User: The target is a Cu-Zn family superoxide dismutase from Actinomycetes, and the binder is a nanobody.

Target sequence: MRRLPLAATGVAAVLVLATGSTAPAGADPVNSLSTDSIPVLTVGRFAPYAEGAKAVTHDPKLVPTGAGVTVAATHVRRGGTLVLLAVRGLVPGRTYGAHAHTKPCGPAPADSGPHFQNVLDPVQPSVDPKYANAANEIWLDFTTNRHGVALSKTVVPWHFGARRARSVVIHFEKTSTHQGHAGTAGARLACVNVAF

Starting nanobody: QVKLEESGGGLVQAGGSLRLSCAASGSTDSLSIMGWFRQAPGKEREFVADIAVFGFYIYYADSVKGRFTIYRDNYKNTVYLQMNSLKPEDTAVYYCNAESFNGGGEYWGQGTQVTVSS

Where does the nanobody sit?

Reply: It lies against strands carrying target N145, V149 and L151 through K153, and the loop holding target R146 and H147. Numbering is sequential along each chain, without an antibody scheme. All structures and binding effects here are computed, not measured. Each mutant is built on the best design so far, the template, and compared with it.

User: Tighter or looser binding after I33F in the nanobody?

Reply: Far looser, by prediction. Binder I33, in CDR1, rests against target L151, and with phenylalanine there the complex has no reliable pose. The larger, rigid ring may not fit among its present neighbours. The starting design remains the template.

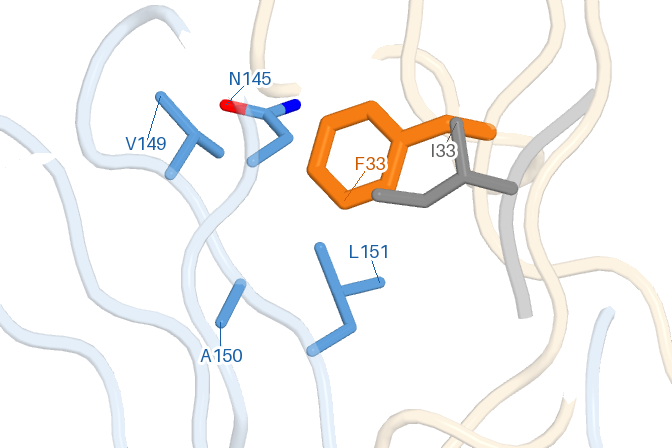
I33F is shown with the old side chain gray, the new one orange, and target N145, V149, A150 and L151 blue. The close-ups each come from a single predicted structure, whose polar contacts are dashed; some don't hold up in repeat predictions, and the text doesn't count them.

User: Would F54L make the binder better?

Reply: Probably not; it is predicted to be worse. Binder F54, in CDR2, leans on target L84, whereas leucine only grazes target L151. Leucine is still hydrophobic, but it seems to lack the ring's reach. F54 stays.

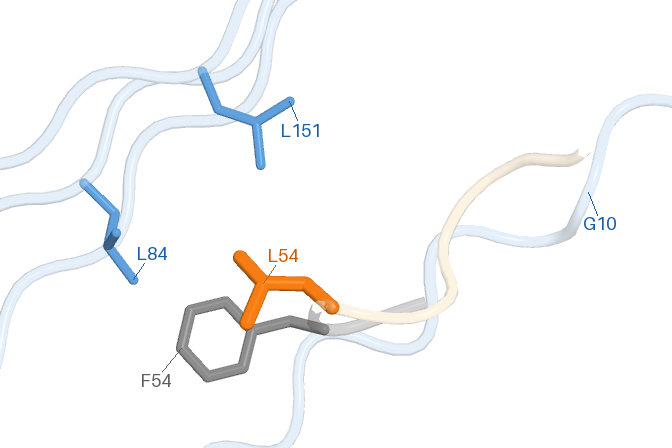
F54L is shown with target G10, L84 and L151.

User: Does Y57K leave the binder's affinity intact?

Reply: No, predicted affinity drops sharply. Binder Y57, in CDR2, lies against target V149, and the lysine mutant cannot be placed with confidence. A flexible, charged chain is probably a poor cover for valine, and nearby target R88 could repel it.

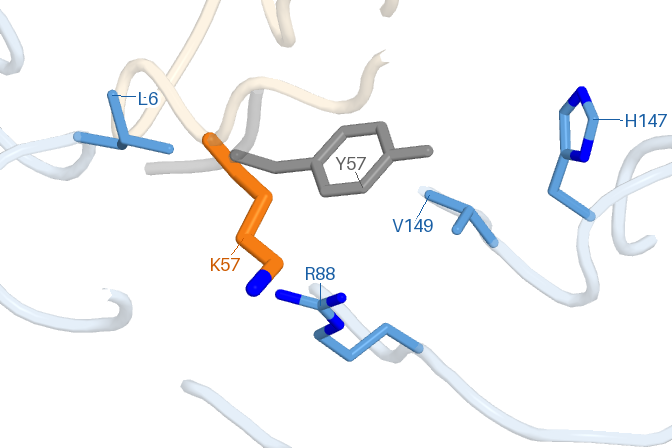
Y57K is laid onto the template's pose, near target R88, H147 and V149.

User: Would swapping the template for the F101Q mutant improve our hit?

Reply: No, a large setback is predicted. Binder F101, in CDR3, spreads across target L151, S152 and K153. With glutamine, no dependable pose emerges, which suggests that a polar amide cannot replace a broad nonpolar face on this strand.

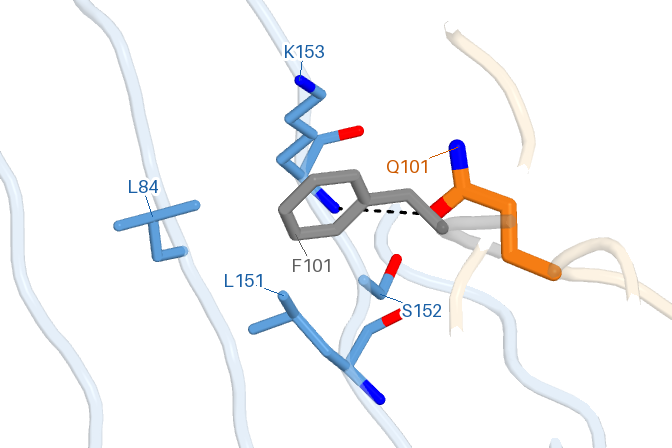
F101Q is shown with target L84, L151, S152 and K153.

User: True or false: the G55Y mutant binds less tightly than the template.

Reply: True, it is expected to bind far less tightly. Binder G55, in CDR2, has no consistent target contact, yet tyrosine leaves the docking uncertain, so the contacts do not explain the result. The loop may need glycine's unusual backbone angles, or it may lack room for a ring.

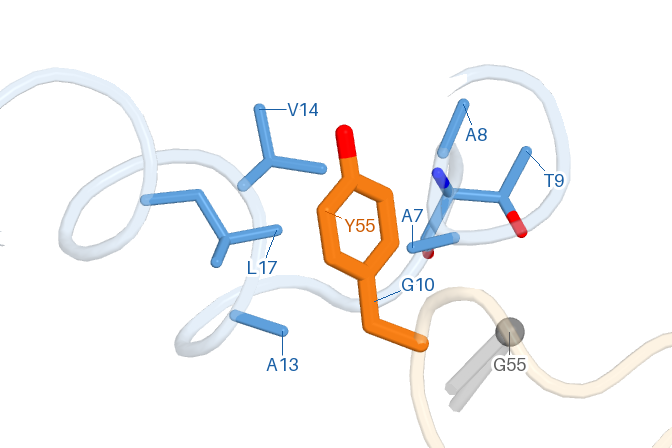
G55Y is laid onto the template's pose, near target T9, G10, A13 and V14.

User: Tighter or looser after Y57F?

Reply: Tighter, in the prediction. Binder F57 keeps the contact with target V149, and neighbouring binder F56 gains one with target L84. Set beside the lysine result, this suggests that the ring is the useful part and that this nonpolar patch suits it better without the hydroxyl. Y57F enters the template.

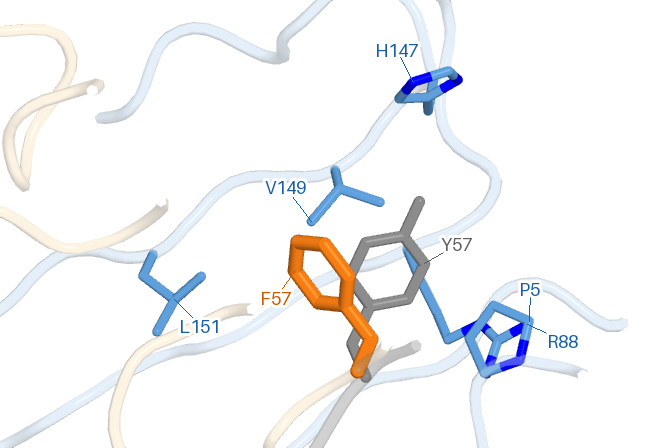
Y57F is shown with target R88, H147, V149 and L151.

User: Would F101K make the binder better?

Reply: Probably not; the prediction looks much worse. Replacing the ring that covers target L151, S152 and K153 again leaves no trustworthy pose. Like glutamine, lysine lacks a flat hydrophobic surface, and its charge may be unwelcome beside target K153.

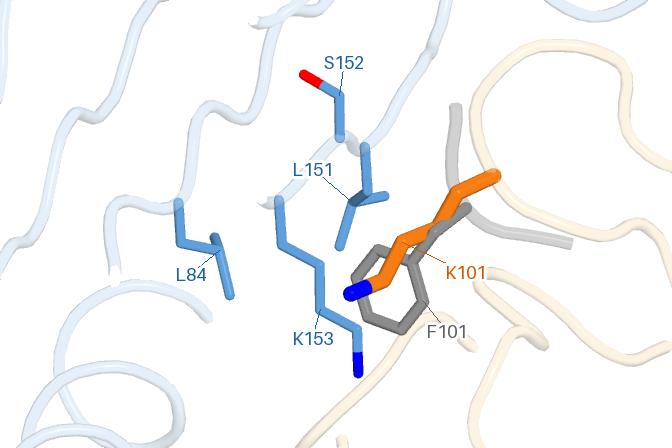
F101K is laid onto the template's pose, near target L151, S152 and K153.

User: Does Y59F leave affinity intact?

Reply: No, computed affinity falls steeply. Binder Y59, in CDR2, sits against target H147 and V149, and the mutant has no convincing placement. Only the hydroxyl is removed, so it appears to matter, although no hydrogen bond to the target explains why. The same substitution can fare very differently two residues apart.

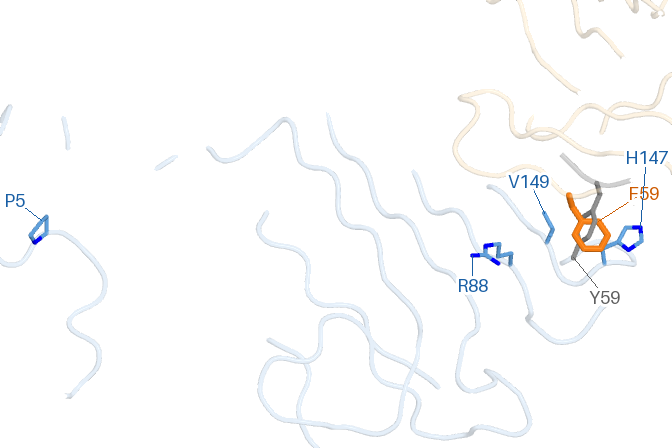
Y59F is shown with target R88, H147 and V149.

User: Would swapping the template for the I33F/A52S mutant improve our hit?

Reply: Yes, it is a predicted improvement. Binder residue 33 moves from target L151 to V149, while binder residue 52, in CDR2, gives up a faint touch on target L151. The pose shifts: binder D50 now meets target H147 and hydrogen-bonds to it, and binder F56 leaves target L84 and L151.

I33F alone fares badly in the starting design, so the ring's value seems to depend on its surroundings. Binder S52, F57 or both may help accommodate it. Both new changes are carried forward.

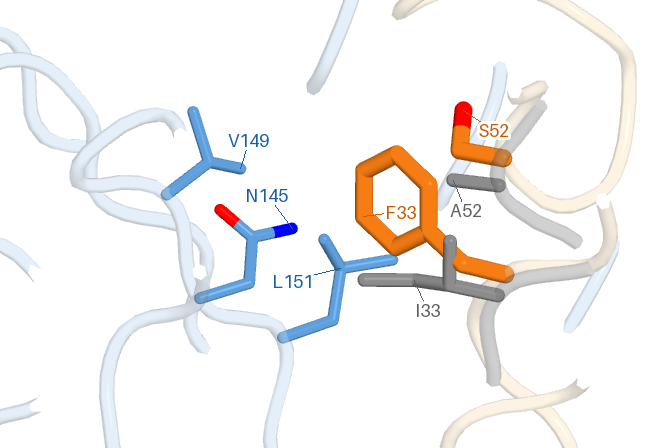
I33F/A52S is shown with target N145, V149 and L151.

User: True or false: the S100T mutant binds less tightly than the template.

Reply: False; it is modelled as binding more tightly. Neither serine nor threonine at this CDR3 position keeps contact with the target. However, the pose shifts, and binder N102 gains a backbone-to-backbone hydrogen bond with target T143 and a hydrogen bond to target S152. Branched threonine favors extended backbones and may help align the loop with these strands. S100T joins the template.

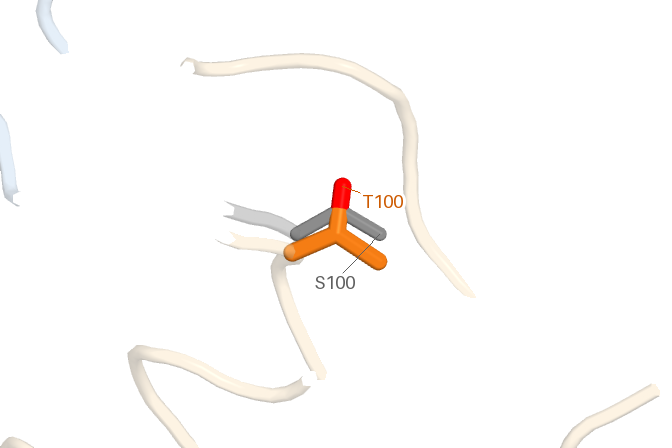
S100T is shown with no target residue close enough to draw.

User: Tighter or looser after F33I/E99Q?

Reply: Much looser, by prediction. Binder I33 contacts target A150 and L151 instead of V149, while Q99, in CDR3, keeps the hydrogen bond to target N145 and nestles against it. In the shifted pose, binder D50 trades its hydrogen bond to target H147 for a salt bridge with target R88, and binder F57 gains target T70 and A86. Binder D29 loses its backbone hydrogen bond to target K153, and binder F47 parts from target R146. The gains apparently do not cover the losses, though neither change can be blamed alone.

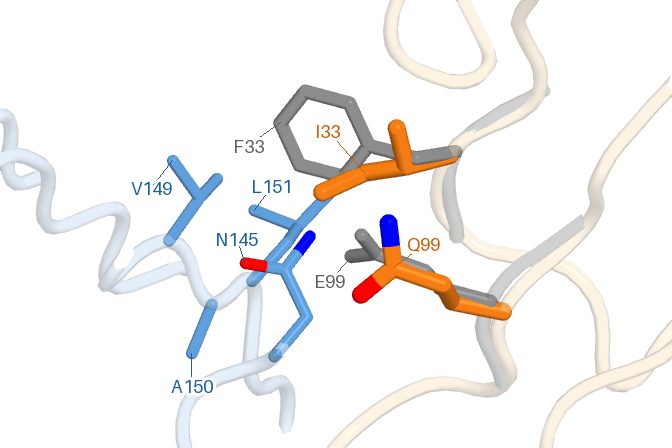
F33I/E99Q is shown with the old binder laid onto the new pose, near target N145, V149, A150 and L151.

User: Would N102G make the binder better?

Reply: Probably not; predicted binding looks about unchanged. Glycine at this CDR3 position gives up the hydrogen bonds to target S152 and to the backbone of target D141 and K153. Although the pose shifts, the backbone pairing with target T143 and L151 survives. That pairing may matter more than the side chain, whose bonds might only repay the cost of leaving water. The template keeps N102.

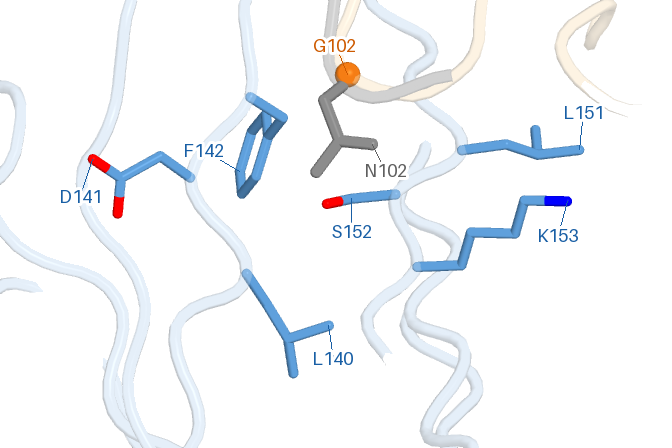
N102G is shown with target D141, L151, S152 and K153.

User: Does L31I/F56I leave affinity intact?

Reply: Yes, predicted affinity is essentially intact. Binder positions 31, in CDR1, and 56, in CDR2, have no lasting target contact before or after, which probably explains the tolerance. As the pose shifts, binder F101 gains target L84 and binder N102 loses its backbone bond with target T143. With no clear gain, the template stays.

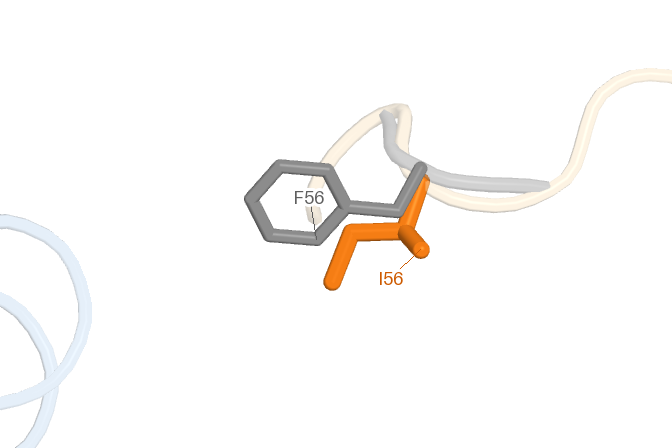
F56I is shown with the old binder laid onto the new pose and no target residue close enough to draw.

User: Would swapping the template for the F33I/F57Y mutant improve our hit?

Reply: No, the prediction is a major setback. Binder residue 33 moves from target V149 to L151, and binder residue 57 keeps target V149 but loses R88. The pose shifts, binder D50 lets go of target H147, and binder N102 loses its bond with target T143. The two phenylalanines may jointly hold the favored pose, but this mutant does not separate their effects.

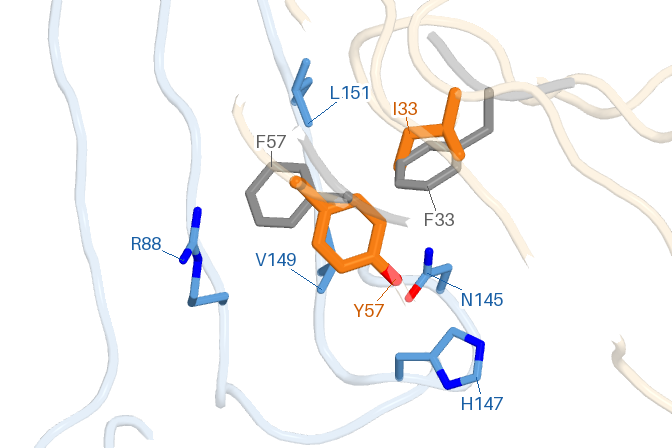
F33I/F57Y is shown with target R88, H147, V149 and L151.

User: True or false: the F101V mutant binds less tightly than the template.

Reply: True, its computed binding is far weaker. Valine still touches target L151 and K153 but misses S152, and the pose shifts. Binder N102 also loses its bond with target T143, although L31I/F56I tolerates that loss. Together with the glutamine and lysine results, this suggests that position 101 needs the ring's size and shape as well as its hydrophobicity.

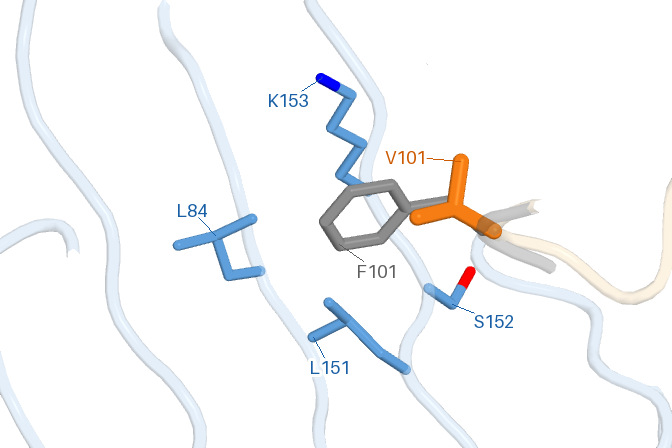
F101V is shown with target L84, L151, S152 and K153.

User: Which design comes out best overall?

Reply: The I33F/A52S/Y57F/S100T nanobody, which is predicted to bind far better than the starting design and has a confidently modelled interface.

Final sequence: QVKLEESGGGLVQAGGSLRLSCAASGSTDSLSFMGWFRQAPGKEREFVADISVFGFFIYYADSVKGRFTIYRDNYKNTVYLQMNSLKPEDTAVYYCNAETFNGGGEYWGQGTQVTVSS

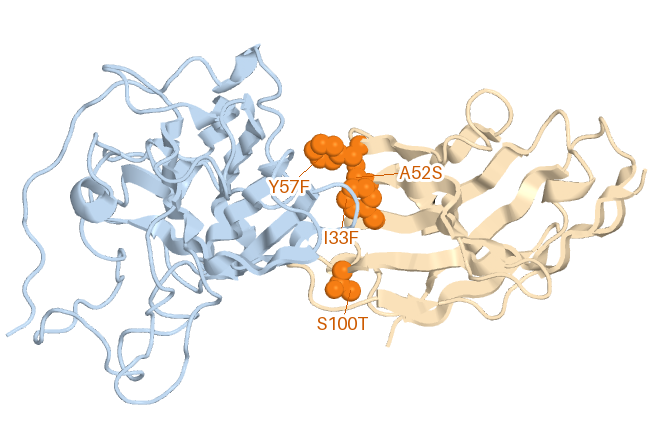
The whole final complex shows the target in pale blue, the binder in pale orange, and side chains that differ from the start as orange spheres.

User: What does this target want from a binder?

Reply: The predictions favor aromatic rings over the strand from target V149 to K153. Binder F101 covers target L151 through K153, F54 meets target L151, and F57 and F33 share target V149, with F33 favored only in designs that also carry S52 and F57. Beside target H147, binder position 59 prefers tyrosine with its hydroxyl.

Polar contacts surround these rings: binder D50 to target H147, E99 to target N145, D29 to target K153, and the backbone at binder position 102 to target T143 and L151, apparently helped by threonine at 100. The binder's framework residues F37 and F47 lie against target R146. The separate importance of binder D29, F37, F47, D50 and E99 is untested.

Binder positions 31, 56 and 102 tolerate the changes tried. The predictions argue against lysine at 57, smaller or polar side chains at 101, leucine at 54, a bulky ring in place of G55, and assuming that a change behaves alike in every template.